# A nanobody against a bacterial carrier domain

The surface this nanobody came to cover was mostly helical, a patch of nonpolar side chains bordered by acidic ones and flanked by a loop. It belongs to a bacterial carrier domain-containing protein.

Target sequence: MNERELIAGFIQELINEPVSDHASNLFEQGFLTSLDVLDLLAFLENTFGLEISEEDVDMESFGTIDGLVGLVERKRNLGVRQ

Starting nanobody: QVQLQESGGGLVQAGGSLRLSCAASGTTFSDHVDGWYRQAPGKQREWVAGITTRGRILYADFVKGRFTISRDNAKNTVFLQMNSLKPEDTAVYYCNRKIFRGGRILSPWGKGTQVTVSS

The two are predicted to dock like this:
Amino acid sequence: MNERELIAGFIQELINEPVSDHASNLFEQGFLTSLDVLDLLAFLENTFGLEISEEDVDMESFGTIDGLVGLVERKRNLGVRQ
Amino acid sequence: QVQLQESGGGLVQAGGSLRLSCAASGTTFSDHVDGWYRQAPGKQREWVAGITTRGRILYADFVKGRFTISRDNAKNTVFLQMNSLKPEDTAVYYCNRKIFRGGRILSPWGKGTQVTVSS
Repeated sequence: MNERELIAGFIQELINEPVSDHASNLFEQGFLTSLDVLDLLAFLENTFGLEISEEDVDMESFGTIDGLVGLVERKRNLGVRQ
Repeated sequence: QVQLQESGGGLVQAGGSLRLSCAASGTTFSDHVDGWYRQAPGKQREWVAGITTRGRILYADFVKGRFTISRDNAKNTVFLQMNSLKPEDTAVYYCNRKIFRGGRILSPWGKGTQVTVSS
């Protein structure tokens, strides 16, 4: 299962709603709250073996599946090169 | 501002156990995610275990079955019970708390506690 599928699956489980538009900002639409940000960070770290810091979180992109996929890809590329 | 202090590390023989503690101070009322990480010499720091805001417990694949994370919110303390320790578990162990406030993630780290597992 690829990164996008894992992220989309978790988001849909978290909000209990399907998400077809991966560019849609789920905070702006009211599906995600500040509580969900923290659980989402925990999911990303556990699932992909990453360390996500304050500097990695930009709420405009963090609220979309596209943005989360991009974050994971960036962090995995940095980790591989180390 | 939130501060974290780890304790409970030390030298232990392979097969042994240690219980790490992470005491948090500064603020205690906000939602947070707690995690344990470790860093061995010459390696990147890696996630070990976590407790989500809603209380879901998560483990990295390499520690499943050997370590247990727990949290005592009344004492504002997070624990890592480490059993069946192996030499490859030797590392500095850090706790980390993530707090979301004012549209930002605050993610303080402790100073770390050394765990050394001899063969």

Numbering is sequential along each chain and follows no antibody scheme. All structures and binding changes were computed, not measured, and reflect how a prediction rated each variant's interface. Every trial was made on the current lead, the best design up to that point.

## Trial 1: Y59L and S107Y

The Y59L/S107Y variant was predicted to perform on par with the starting design. It moved a tyrosine's bulk out of CDR2 and added one to CDR3. Neither design could be placed reliably on the target, so there were no contacts to compare, and the starting sequence remained the current lead.

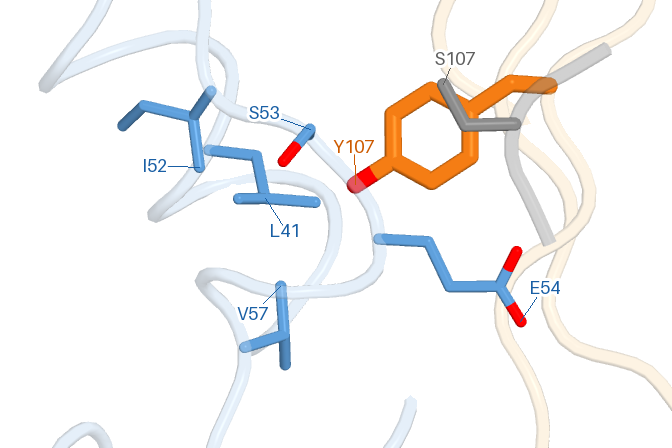
S107Y with target Leu41, Ile52, Ser53, Glu54 and Val57; in the close-ups the old side chain is gray, the new one orange and the target's residues blue. These views use one predicted model apiece and draw its polar contacts as dashes; the text counts only contacts that most of the models share.

## Trial 2: F100L and L106R

The short version for F100L with L106R, both in CDR3, was likely no change in predicted binding. An aromatic ring became aliphatic and a leucine gave way to a positive charge, but the nanobody's placement stayed uncertain. The tie said little about either position, and neither substitution was kept.

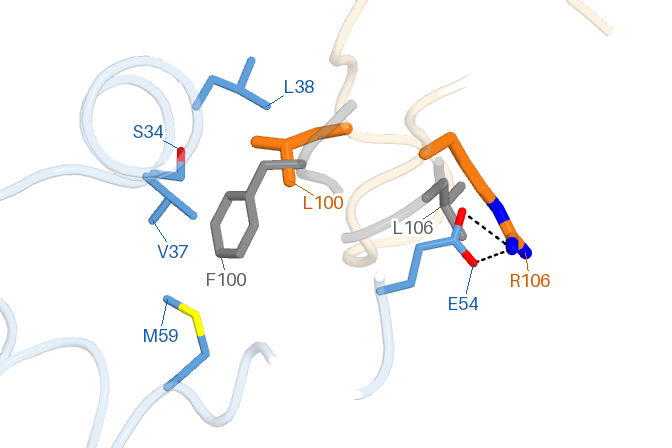
F100L and L106R with target Ser34, Val37, Leu38, Glu54 and Met59.

## Trial 3: H32V and G103D

All told, the H32V/G103D variant was predicted to bind more strongly, and it became the current lead. The nanobody now had a credible position on the target, yet neither Val32 in CDR1 nor Asp103 in CDR3 made a consistent contact there. A branched side chain and the loss of a flexible glycine may have shaped the loops, though the contacts did not explain the gain or apportion it.

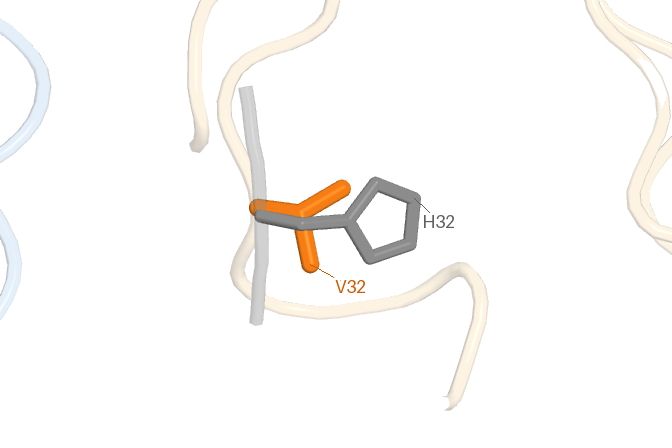
H32V, with the old binder superposed on the new pose and no target residue close enough to draw.

## Trial 4: D31N and L58R

The D31N/L58R variant performed far worse than the current lead in the prediction. Asp31 in CDR1 had rested against target Leu35, and Leu58 in CDR2 had grazed target Phe10. The variant had no reliable placement. A long, charged arginine may have suited Leu58's surroundings poorly, but neutralizing Asp31 could also have mattered.

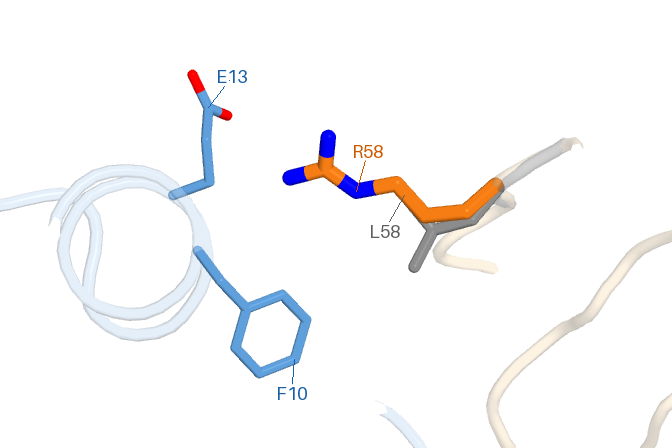
L58R with target Phe10 and Glu13, the variant superposed on the earlier design's pose.

## Trial 5: V33A and I99E

In the model, V33A with I99E left the binder no better or worse, and the pair was not carried forward. Val33 in CDR1 had sat against target Leu38 and Asp39, which the shorter alanine only brushed. In CDR3, Glu99 grazed Leu38 just as isoleucine had. Binder Lys98 gained contact with Leu38, perhaps offsetting the lost packing.

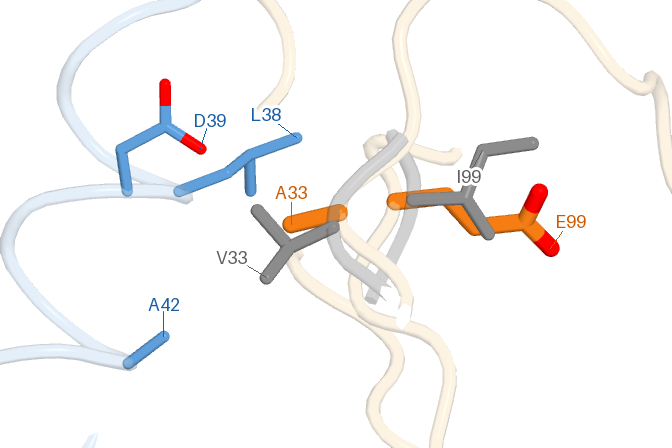
V33A and I99E with target Leu38, Asp39 and Ala42.

## Trial 6: R54L and R104Y

Compared with the current lead, the R54L/R104Y variant was probably the weaker binder, by prediction. Arg54 in CDR2 had formed a salt bridge with target Asp36, lain against target Leu14 and hydrogen-bonded to its backbone. Arg104 in CDR3 had paired with target Glu54. Neither replacement could supply a positive charge to this acidic surface, a plausible reason why the variant lost its defined position.

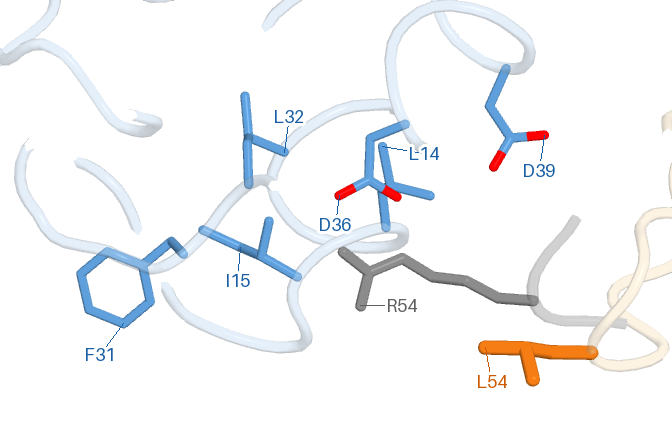
R54L with target Leu14, Ile15, Phe31, Leu32, Asp36 and Asp39, the variant superposed on the earlier design's pose.

## Trial 7: T53V and F100Y

The T53V/F100Y variant was predicted to perform worse than the current lead. Thr53 in CDR2 had contacted target Leu35, Leu38 and Asp39, hydrogen-bonding to Asp39 through both backbone and side chain. Valine, similar in shape but without the hydroxyl, kept only the Leu38 contact and the backbone bond. Tyr100 retained phenylalanine's contacts with target Ser34 and Leu38 but lost Leu35.

Binder Val33 and Thr52 also came away from Asp39, and framework Tyr37 lost its hydrogen bond to target Asn46. The missing hydroxyl was a likely contributor, though its effect was not isolated.

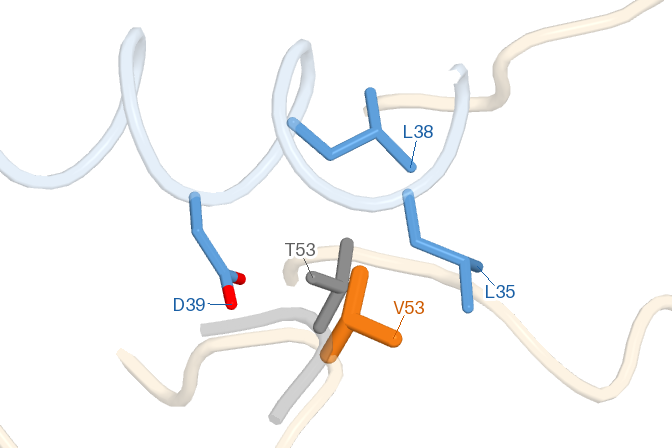
T53V with target Leu35, Leu38 and Asp39, the old binder superposed on the new pose.

## Trial 8: R54M and K98H

For R54M with K98H, the prediction was much worse binding, with no dependable placement. Methionine offered length but none of Arg54's charge for target Asp36. Lys98 in CDR3 had laid its chain against target Leu41 and Ala42 and formed a salt bridge with target Glu45. Histidine, shorter and mostly neutral, was probably a poor substitute for both reach and charge.

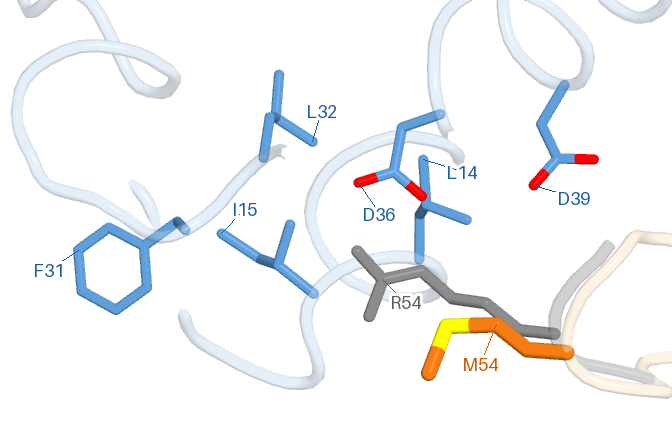
R54M with target Leu14, Ile15, Phe31, Leu32, Asp36 and Asp39, the variant superposed on the earlier design's pose.

## Trial 9: L58V and R104Q

Overall, the L58V/R104Q variant was expected to bind more weakly. Valine shortened a side chain that had only just reached target Phe10, while glutamine removed the charge that paired Arg104 with target Glu54. The variant could not be placed with confidence. The salt bridge was the more obvious loss, but both positions had now featured in other setbacks.

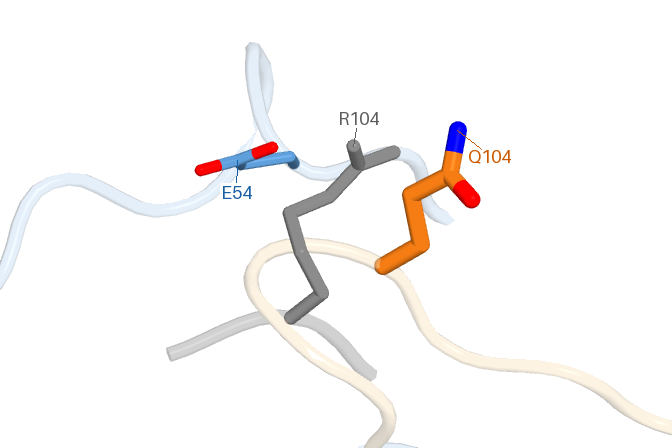
R104Q with target Glu54.

## Trial 10: R54L and D103Q

The R54L/D103Q variant performed far worse in the model and had no settled position. Leucine again gave up Arg54's bonds to target Asp36 and the Leu14 backbone. Asp103 had no consistent target contact to lose. The drop was larger than when R54L came with R104Y, hinting that Asp103 mattered indirectly, perhaps through the shape of CDR3.

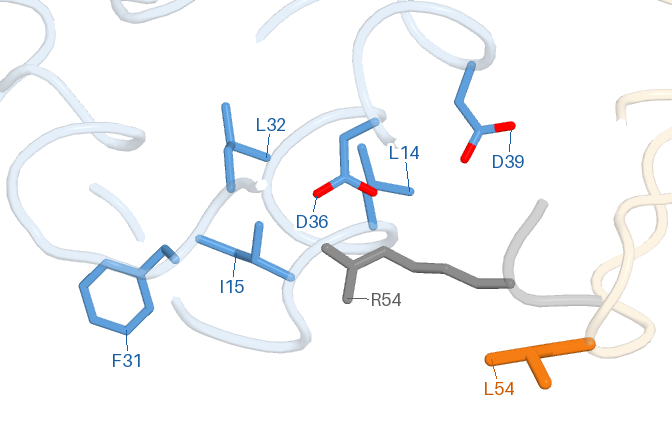
R54L with target Leu14, Ile15, Phe31, Leu32, Asp36 and Asp39, the variant superposed on the earlier design's pose.

## Trial 11: V33H and D103S

V33H with D103S appeared to leave the modelled binder far worse at binding, again without a reliable placement. Val33 had fitted against target Leu38 and Asp39. Since alanine had been tolerated there, histidine may simply have been too bulky or polar. However, this was also another large drop accompanying the loss of Asp103.

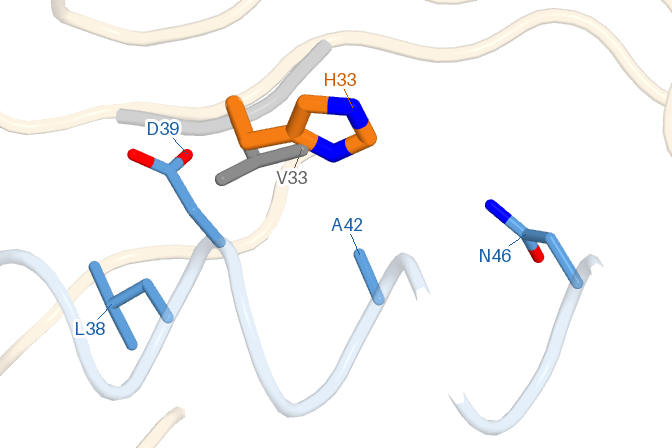
V33H with target Leu38, Asp39, Ala42 and Asn46, the variant superposed on the earlier design's pose.

## Trial 12: R56K and L106I

Against the current lead, the R56K/L106I variant was the stronger binder in the prediction, and it took over. Arg56 in CDR2 had lain against target Glu13 and formed a salt bridge with it, whereas lysine only brushed Glu13, Leu14 and Asn16. Neither leucine nor isoleucine at binder position 106 touched the target consistently. These contacts did not explain the gain, but they suggested that the Glu13 bridge was dispensable.

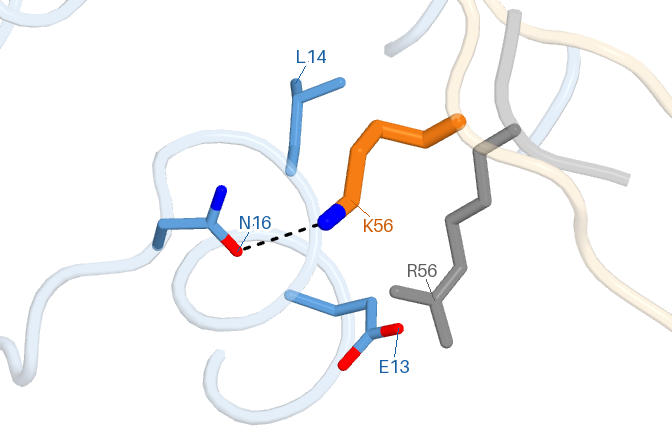
R56K with target Glu13, Leu14 and Asn16.

## Trial 13: R54F and F100H

The R54F/F100H variant was predicted to perform worse than the new lead. Arg54 had contacted target Leu14, bonded to the Phe31 backbone and paired with Asp36; phenylalanine merely rested against Asp39. His100 kept target Leu38 but traded Leu35 for contact with Ser34 and a hydrogen bond to its backbone.

The nanobody shifted, its Tyr37 moving from target Asn46 to Glu45 and Glu51, and its Val33 leaving Asp39. Placing a nonpolar ring by an acid and a polar ring by a leucine probably suited neither site.

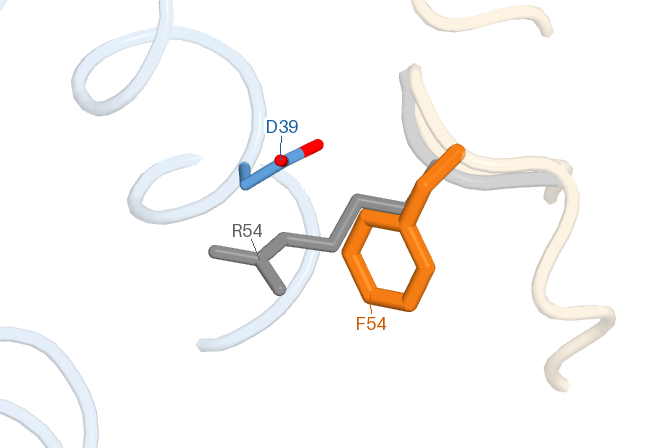
R54F with target Asp39, the old binder superposed on the new pose.

## Trial 14: L58E and F100Y

The short version for L58E with F100Y was weaker predicted binding. Leu58 had by now settled against target Phe10, and glutamate lost that contact while bringing negative charge toward an acidic protein. Tyr100 behaved like histidine, keeping target Leu38 and exchanging Leu35 for Ser34 and its backbone.

Binder Lys98 and Ile105 gained contact with target Leu41 and Val57, respectively. Those gains apparently fell short, as binder Tyr37 came off Asn46, Thr52 came off Asp39 and Arg54 lost its bond to Phe31.

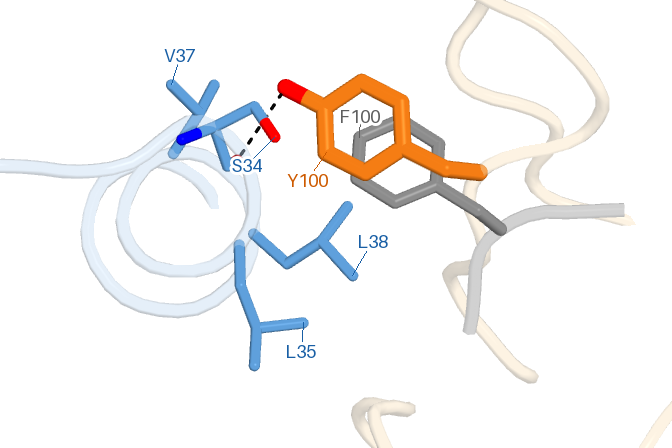
F100Y with target Ser34, Leu35, Val37 and Leu38.

## Trial 15: T52S and I99L

All told, the T52S/I99L variant was predicted to bind no differently, so the current lead stood. Thr52 in CDR2 had contacted target Leu14 and Asp39, while serine only skimmed Asp39. Leu99 grazed target Leu38 as isoleucine had. Binder Lys98 picked up target Leu41 and Phe100 picked up Ser34, which may have balanced the missing methyl group.

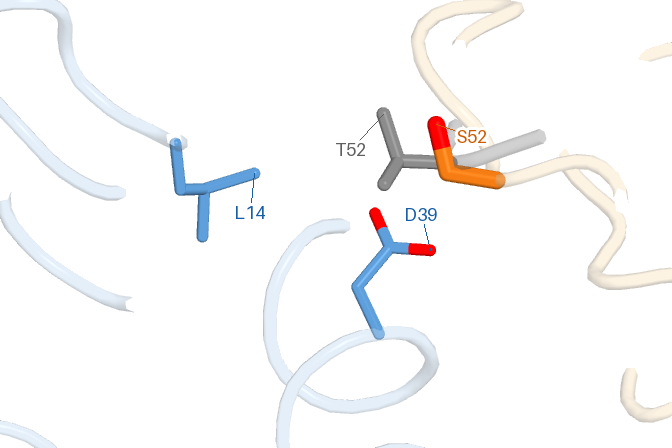
T52S with target Leu14 and Asp39.

## Trial 16: T52L and F100N

The T52L/F100N variant performed far worse in the prediction. Leu52 kept target Asp39 but met Phe10 in place of Leu14. Asn100 retained only Leu38 of phenylalanine's contacts. Binder Arg54 also came off Leu14, and Arg104 lost its salt bridge to target Glu54. A small polar amide probably covered the nonpolar patch poorly, and the larger Leu52 may have crowded CDR2.

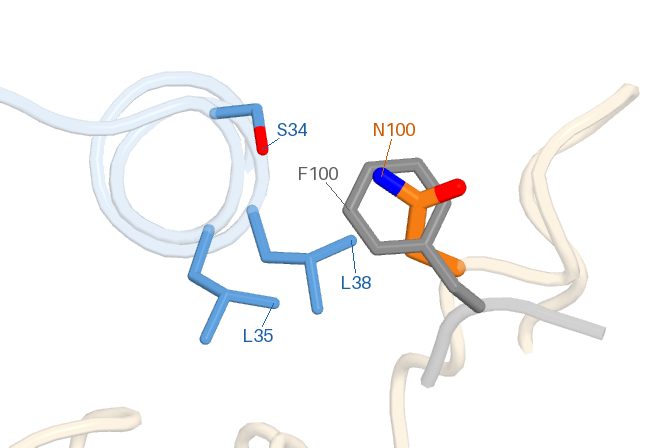
F100N with target Ser34, Leu35 and Leu38.

## Trial 17: I57T and G102E

In the model, I57T with G102E left the binder better at binding, and the variant became the current lead. Neither position, in CDR2 and CDR3 respectively, touched the target consistently before or after. The nanobody shifted: its Tyr37 left target Asn46 to contact Glu45 and Glu51 and hydrogen-bond to Glu45, while its Val33 left Asp39.

The same exchange had accompanied a loss in trial 13, so it could not explain the gain by itself. Replacing another CDR3 glycine may have steadied the loop, but neither substitution was tested alone.

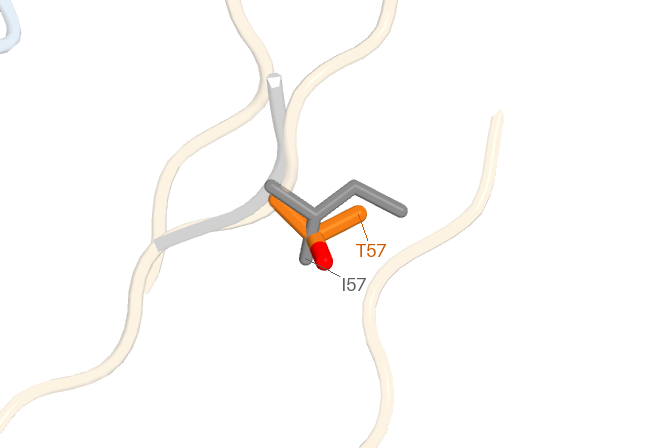
I57T, with the old binder superposed on the new pose and no target residue close enough to draw.

## Trial 18: K98R and I106F

Versus the current lead, the K98R/I106F variant was predicted to be a far weaker binder. Arg98 preserved lysine's salt bridge to target Glu45 and hydrogen bond to the Ile52 backbone, but lost contact with Leu41. Phe106 only brushed target Glu54, as isoleucine had.

Binder Thr52 regained target Asp39, but Tyr37 came off Glu51, Phe100 came off Phe27 and Ser107 lost a bond to the Glu54 backbone. Extra bulk at either position may have unseated CDR3 despite the conserved charge.

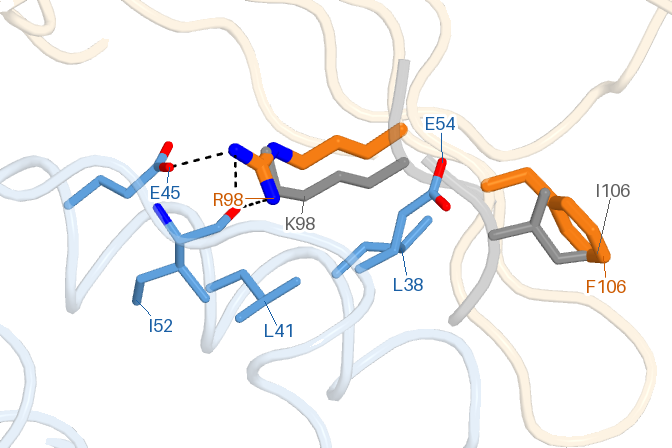
K98R and I106F with target Leu38, Leu41, Glu45, Ile52 and Glu54.

## The resulting design and what the target wants

The best design came from trial 17 and carried H32V, R56K, I57T, G102E, G103D and L106I. Its predicted binding was far better than the start's, with moderate confidence in the interface.

Final nanobody: QVQLQESGGGLVQAGGSLRLSCAASGTTFSDVVDGWYRQAPGKQREWVAGITTRGKTLYADFVKGRFTISRDNAKNTVFLQMNSLKPEDTAVYYCNRKIFREDRIISPWGKGTQVTVSS

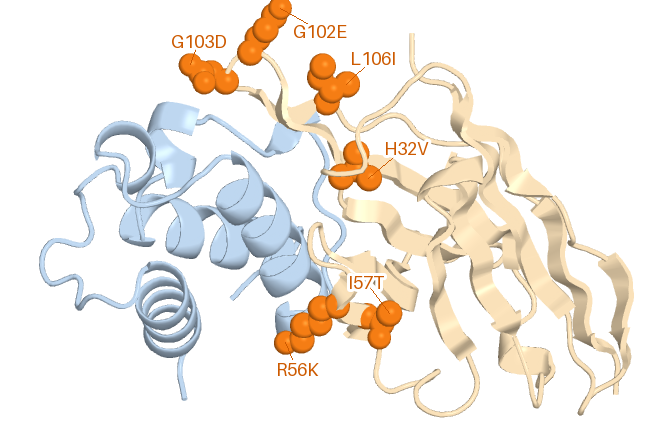
The whole final complex, with the target pale blue, the binder pale orange and side chains that differ from the start as orange spheres.

The predictions favored nonpolar cover for the target's hydrophobic patch. Binder Phe100 lay against target Phe27, Ser34, Val37, Leu38 and Met59, and Ile105 against Leu41, Glu54 and Val57. Binder Val33 met Leu38, Asp31 met Leu35, and Leu58 ended up against Ala42 and Asn46.

Around that patch, they favored positive charges and hydrogen-bond donors. Binder Arg54 paired with target Asp36 and Asp39, and Thr53 bonded to Asp39 while contacting Leu35 and Leu38. Lys98 combined contact with Leu41, a bridge to Glu45 and a bond to the Ile52 backbone, while Ser107 bonded to target Glu54. The framework contributed too, with Tyr37 and Trp47 at target Glu45, and Tyr37, Arg45 and Trp109 at Glu51.

Because substitutions came in pairs, the cautions are inferences. The predictions argued against removing the charge at binder position 54 or 104, losing the hydroxyl at 53, replacing Leu58, Lys98 or Asp103, making 100 more polar, or enlarging 33 or 52. The gains came from substitutions with little or no direct contact, so the predictions favored keeping the main contacting side chains and varying the loop residues around them.